Scientist: The target is BamC, an outer membrane protein assembly factor from Pseudomonadota, possibly just one domain of it. Where does our nanobody sit?

Colleague: On a surface of strands and adjoining loops, with exposed tryptophans among smaller hydrophobic and polar residues. All structures and outcomes here are computed, and no experiment backs them.

Scientist: Here are the sequences, numbered sequentially rather than by an antibody scheme.

Target: MNNSCCRSLAIASLCILLVGCYKAFPPVKSANVTHWQDGKPQATAQQLDPEQVKKLSDWLQSHRWGWHPVMATYQPSRLVWINHADDTKTSANLMKKVITVGQHQRSLSETESQELHSIIGAQEGG

Starting nanobody: QVQLVETGGGLVQPGGSLRLSCTASGFTDGFIFMTWYRQAPGKQRELVAVIDLFGRFTNYTDSVRGRFTISRDNTKNMVYLQMNSLKPEDTAVYYCNVFGSESWGQGTQVTVSS

Here is the predicted structure of the unmutated complex.
Amino acid sequence: MNNSCCRSLAIASLCILLVGCYKAFPPVKSANVTHWQDGKPQATAQQLDPEQVKKLSDWLQSHRWGWHPVMATYQPSRLVWINHADDTKTSANLMKKVITVGQHQRSLSETESQELHSIIGAQEGG
Amino acid sequence: QVQLVETGGGLVQPGGSLRLSCTASGFTDGFIFMTWYRQAPGKQRELVAVIDLFGRFTNYTDSVRGRFTISRDNTKNMVYLQMNSLKPEDTAVYYCNVFGSESWGQGTQVTVSS
């Protein structure tokens, strides 16, 4: 029997905190990014260069906790098409406070959001 | 391997309707954003419509808004484009894709002619 990696924490005083699931994505081999605004792509996709690919891959490898199943609709913001080292493919949607990768989502601290936006070449002002 | 198969094109008169269908396979993480594109002779391929995984976010290029409807059936891995009030300017080869993918199907020809 394989159990879920996600656990709920109950605080006796009144709060339930979700710790999130462990998720290890395969390393990134290549990726492109498209900036979206108002539901429309703003330009053609830009290929990430090797330094950006390494930083994105390392970021995912160092942030393995806090993932949950995608349960909401999000408008596209910075869409990243990821080709992984094992030839699997995922889409990521990077927003200010949330990232989705495939069918998993994770909340982002302000620092984490800035790191990711910097990695993919998208400045905070859009 | 990503594989995309478009069907449902044909010849129709102005004002007519067509329903395009798309099957997509070879993705390990599902069909987060599915899109329809079209390409008229001598022109660049343009985005026509987009739909998210749950079918709750949709958007359209302005020239088709109100006339075309994108939808999906995830149990069949199908995406559809209902095209109403067709105009000669809608004449093109229509393609579906997962957004960001570099793999393309053969497309399906739509011709709107009196």

The starting design is our first template. How does the substitution I32V in CDR1 compare with it?

Colleague: The mutant probably outperforms it by a wide margin and becomes the template. Isoleucine and valine both rest against the target's Gly102. The shorter branched side chain may fit more comfortably, but the contacts don't explain so large a gain.

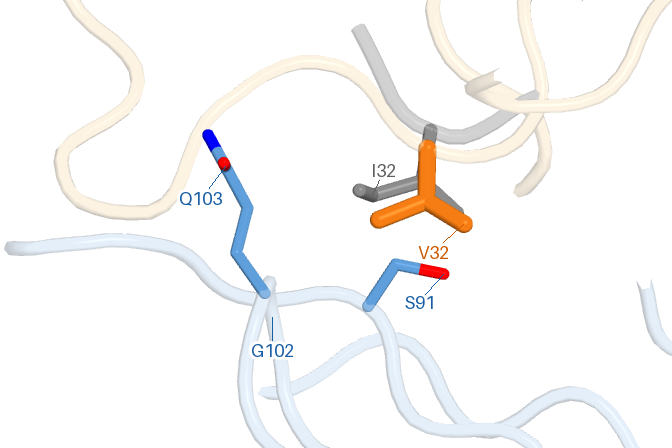
I32V beside the target's Ser91, Gly102 and Gln103, with the old side chain gray, the new one orange and target residues blue. These views use one predicted model apiece and draw its polar contacts as dashes; only those that persist from model to model count as bonds in the text.

Scientist: Does V98I in CDR3 improve, impair or maintain binding?

Colleague: It likely impairs binding severely, so Val98 stays. Either residue meets the target's Trp81, and I infer there is little room for an extra carbon beside that ring.

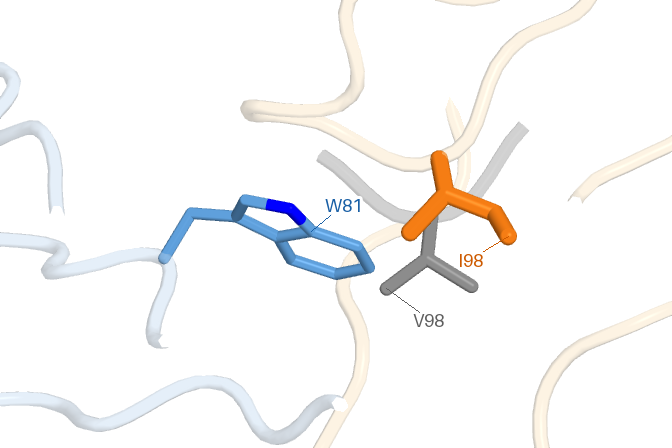
V98I beside the target's Trp81.

Scientist: What does F99P, next door, do to affinity?

Colleague: Predicted affinity increases, and this becomes the template. Phenylalanine touches the target's Thr34, Trp36, Pro41 and Leu79, while proline keeps only Trp36 and Leu79. Elsewhere, the binder's Val2 reaches Trp81 and its Leu47 reaches Trp36, though its Asp52 loses a hydrogen bond to Thr73. A compact, rigid residue may let the binder settle better.

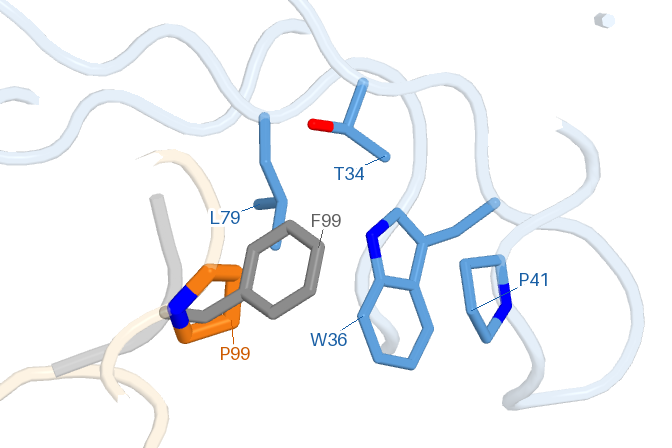
F99P with the target's Thr34, Trp36, Pro41 and Leu79.

Scientist: How do G30Y in CDR1 and E102P in CDR3 compare with the template?

Colleague: Together they probably match it, and neither is kept. Tyrosine leans on the target's Gln103, which glycine only grazes. Proline trades glutamate's hydrogen bond to the target's Gln47 for contact with Trp81. Gains and losses might cancel.

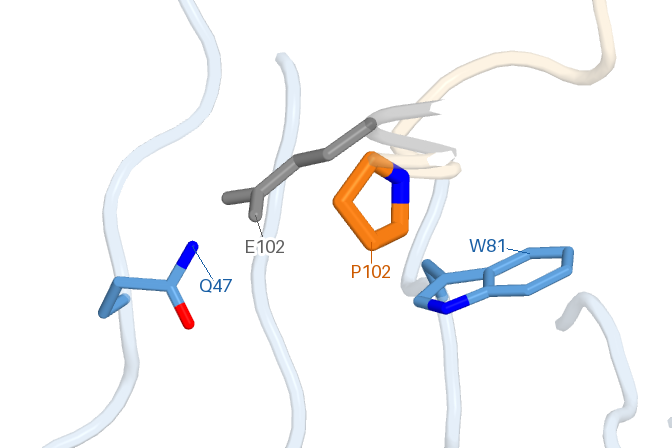
E102P with the target's Gln47 and Trp81.

Scientist: Which way does G100H in CDR3 move binding?

Colleague: It likely weakens it, so glycine stays. Glycine's backbone hydrogen-bonds to the target's Asn32. Histidine instead bonds to Thr34 and Trp36 and touches Ala45, while CDR1 gains hydrogen bonds too. Making room for the ring may cost more than those contacts return.

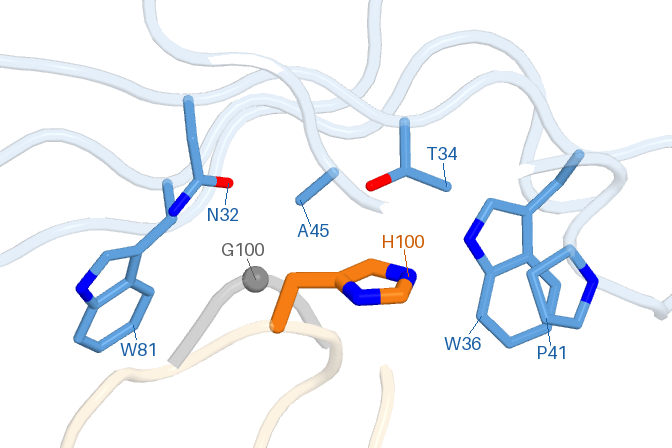
G100H with the target's Asn32, Thr34, Trp36 and Ala45.

Scientist: And affinity with G30P and F33M, both in CDR1?

Colleague: It is predicted to fall sharply, and both are dropped. Proline adds contact with the target's Gln103. Phenylalanine spans the target's Gln75, Pro76, Leu79 and Asn93, whereas methionine holds only Pro76 and Leu79. Losing the broad ring could hurt, but so could stiffening the loop, and this mutant can't separate them.

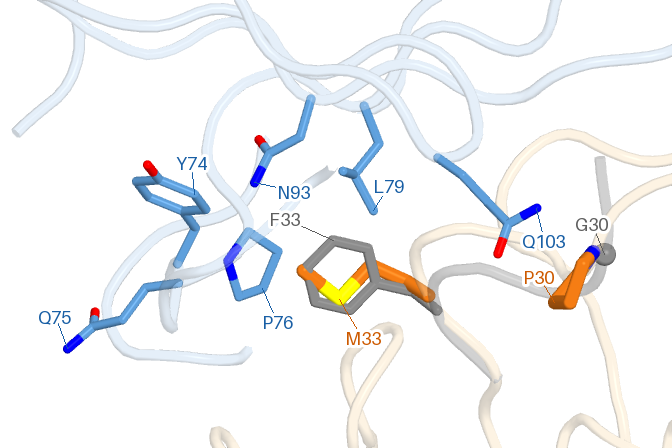
F33M and G30P with the target's Gln75, Pro76, Leu79, Asn93 and Gln103.

Scientist: How does S101P in CDR3 measure up?

Colleague: It probably underperforms the template and isn't kept. Proline lies against the target's Trp81 as serine does, but the binder's Glu102 loses its bond to Gln47 and its Leu53 leaves Gln103. Proline's restricted backbone may suit this position poorly.

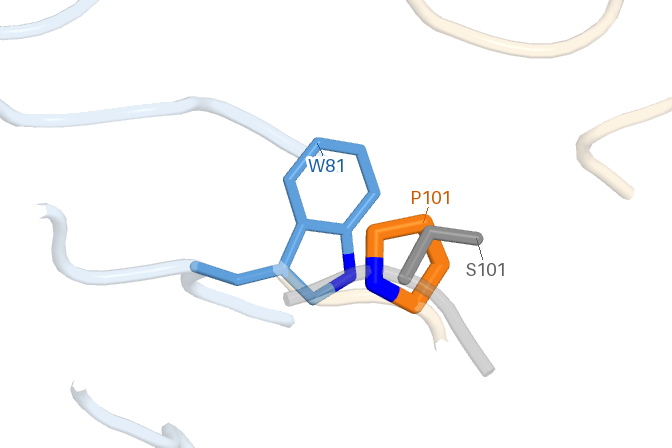
S101P beside the target's Trp81.

Scientist: Do L53I in CDR2 and S101L in CDR3 help or hurt?

Colleague: They likely improve binding, and both enter the template. Residue 53 shifts from the target's polar Gln103 to Val70, a natural hydrophobic partner, while Leu101 only brushes Trp81. The binder's Phe31 picks up Gln103 and its Val32 meets Ser91, though its Phe33 leaves Asn93. Neither substitution can take the credit alone.

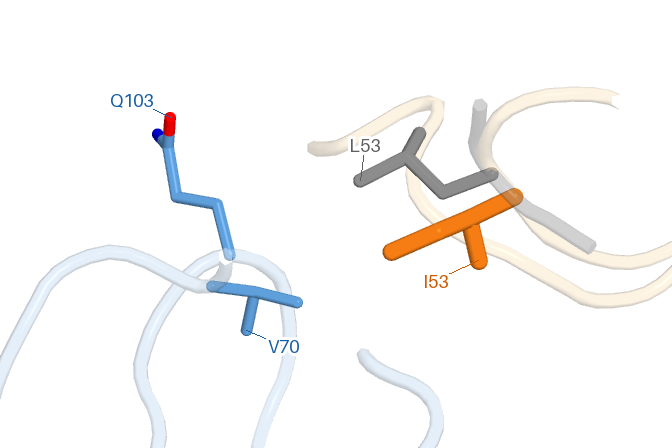
L53I with the target's Val70 and Gln103.

Scientist: What is the effect of G100F on affinity?

Colleague: Predicted affinity drops steeply, so Gly100 remains. Glycine bonds through its backbone to the target's Asn32, but the mutant can't be placed reliably, so I can't describe its contacts. Crowding by the ring is plausible.

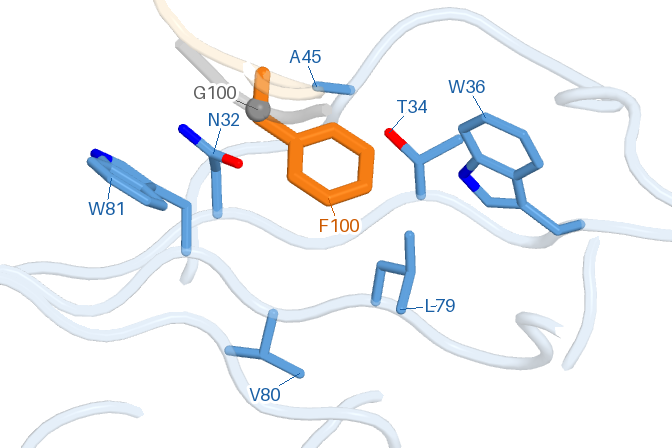
G100F with the target's Asn32, Thr34, Trp36, Leu79 and Trp81.

Scientist: How does D29F in CDR1 stand against the template?

Colleague: Probably level, and it isn't adopted. Aspartate hydrogen-bonds to the backbone of the target's Gln103, while phenylalanine finds no lasting partner. The binder's Gly30 backbone bonds to Gln103 instead, perhaps compensating, and its Phe27 moves from Trp81 to Lys89.

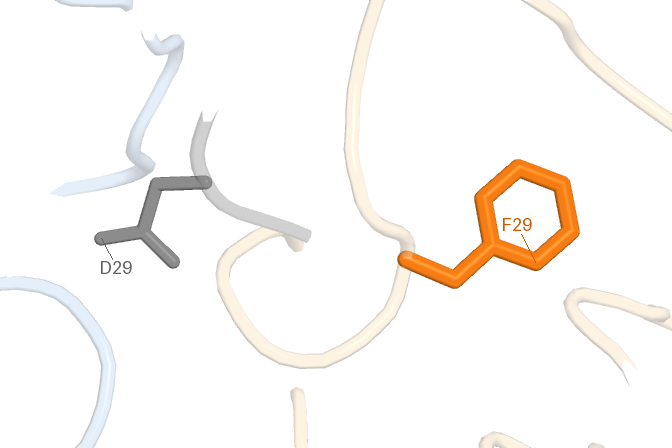
D29F, with the old binder laid onto the new pose and no target residue close enough to draw.

Scientist: What happens to binding with F27Y in CDR1 and F54L in CDR2?

Colleague: It is likely maintained, and the template stands. Tyrosine gives up the target's Trp81 and only skims Lys89, but the binder's Phe31 takes over at Trp81. Leucine keeps phenylalanine's contacts with the target's Val70 and Met71 and adds Ala72, suggesting this hydrophobic patch doesn't require a ring.

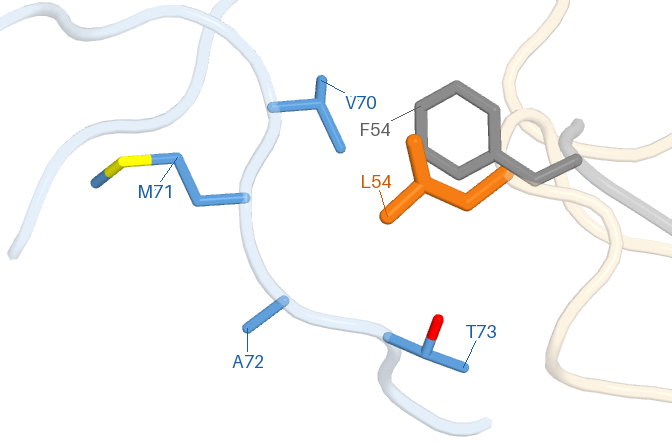
F54L with the target's Val70, Met71, Ala72 and Thr73.

Scientist: Does D29W change affinity?

Colleague: No discernible effect is predicted, so Asp29 stays. The bond to the backbone of the target's Gln103 goes, and tryptophan makes no consistent contact. Taken with D29F, that suggests the bond is dispensable.

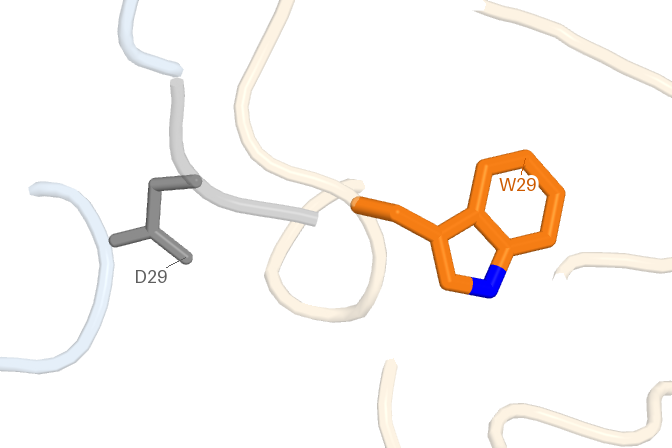
D29W, with the old binder superimposed on the new pose and no target residue near enough to show.

Scientist: How does G100T compare?

Colleague: It probably falls far short of the template and is discarded. Threonine keeps the backbone bond to the target's Asn32, adds a side-chain bond to it and touches Thr34 and Leu79. However, the binder's Phe31, Thr35 and Asn59 lose their packing against Gln103, Trp36 and Gly39, respectively. With histidine and phenylalanine also losing, I infer this position needs glycine's small size or backbone freedom.

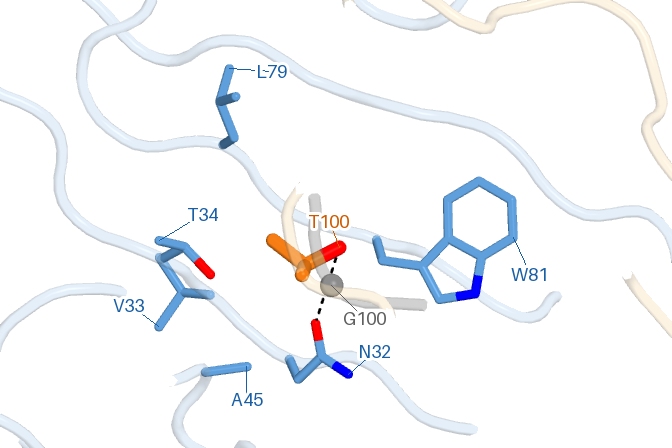
G100T with the target's Asn32, Thr34 and Leu79.

Scientist: Is binding better, worse or unchanged with T35N in CDR1?

Colleague: Likely much worse, so Thr35 stays. Threonine sits against the target's Trp36, which asparagine hardly reaches, and the binder's Phe31, Phe33 and Asn59 each lose some packing. Threonine's methyl group may suit the indole ring better than a polar amide does.

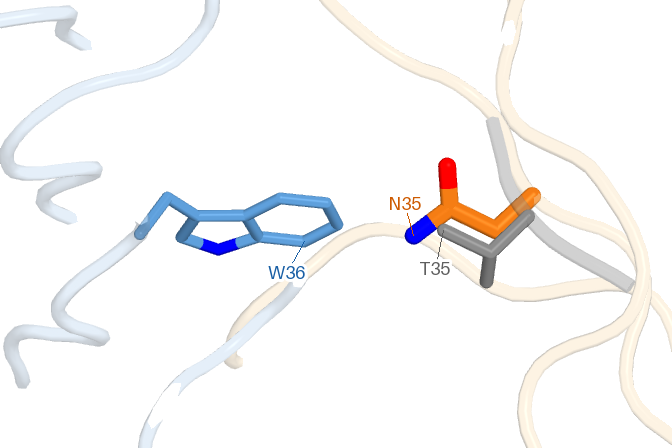
T35N beside the target's Trp36.

Scientist: What does V50I in CDR2 do to affinity?

Colleague: Predicted affinity is about the same, and valine is retained. Isoleucine keeps the contact with the target's Trp36 and extends to Pro76. There seems to be room for the extra carbon here, but no reward.

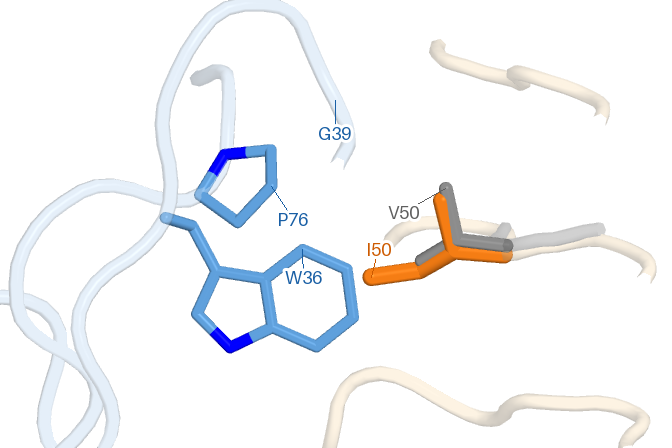
V50I with the target's Trp36, Gly39 and Pro76.

Scientist: How does N59L in CDR2 fare against the template?

Colleague: It probably does worse, so Asn59 stays. Asparagine hydrogen-bonds to the backbone of the target's Asp38 and Gly39. Leucine still touches Gly39 but cannot make those bonds, which plausibly explains the loss.

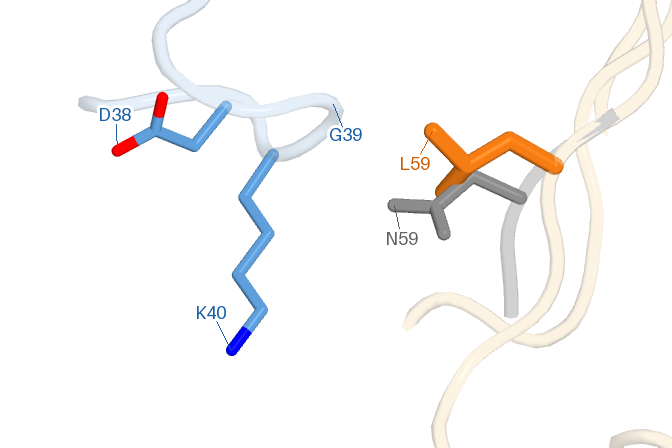
N59L with the target's Asp38, Gly39 and Lys40.

Scientist: Does R56Q in CDR2 strengthen, weaken or preserve binding?

Colleague: It likely preserves it, and the template is unchanged. Both side chains lie along the target's Thr73, so the positive charge seems unnecessary.

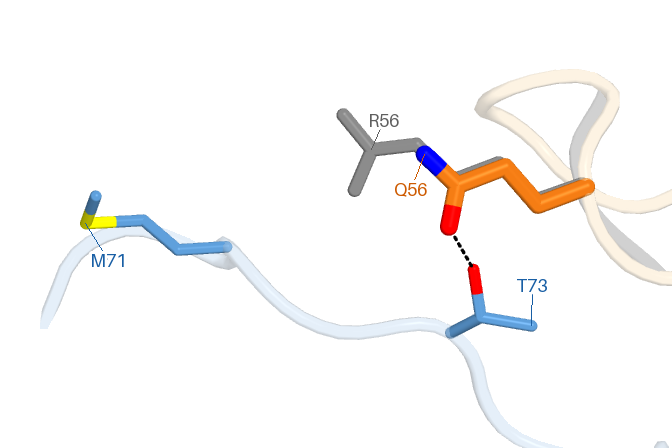
R56Q with the target's Met71 and Thr73.

Scientist: Which design comes out best overall?

Colleague: The one carrying I32V, L53I, F99P and S101L. It is predicted to be far better than the start, with a confidently modelled interface.

Its sequence is: QVQLVETGGGLVQPGGSLRLSCTASGFTDGFVFMTWYRQAPGKQRELVAVIDIFGRFTNYTDSVRGRFTISRDNTKNMVYLQMNSLKPEDTAVYYCNVPGLESWGQGTQVTVSS

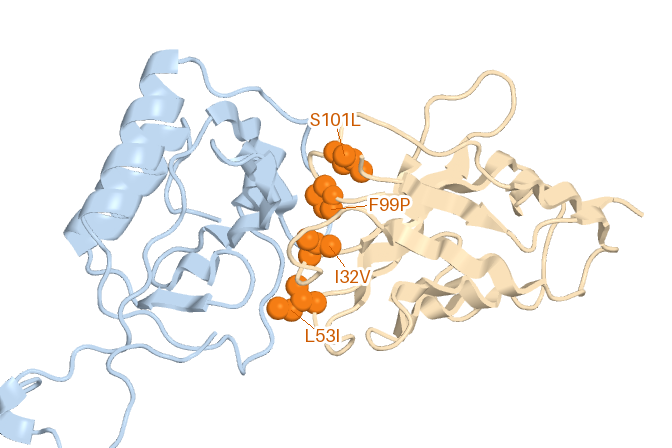
The whole final complex, with the target pale blue, the binder pale orange and side chains that differ from the start as orange spheres.

Scientist: So what does this target want from a binder?

Colleague: The predictions favor compact side chains against its exposed hydrophobic residues: the binder's Thr35 and Val50 on Trp36, Pro99 on Trp36 and Leu79, and Val98 on Trp81. They also favor valine at binder position 32, glycine at 100 with its backbone bonded to the target's Asn32, and a hydrogen-bonding side chain at 59 for the backbone of Asp38 and Gly39.

The binder's Phe33 over Pro76 and Leu79, hydrophobic residues at 53 and 54 against Val70, and Leu101 look worth keeping, though that evidence comes from paired substitutions. Binder positions 29 and 56 appear tolerant. The predictions argue against extra bulk at 32 or 98, a side chain at 100, asparagine at 35, leucine at 59 and proline at 101. On this surface, fit seems to matter more than added contact.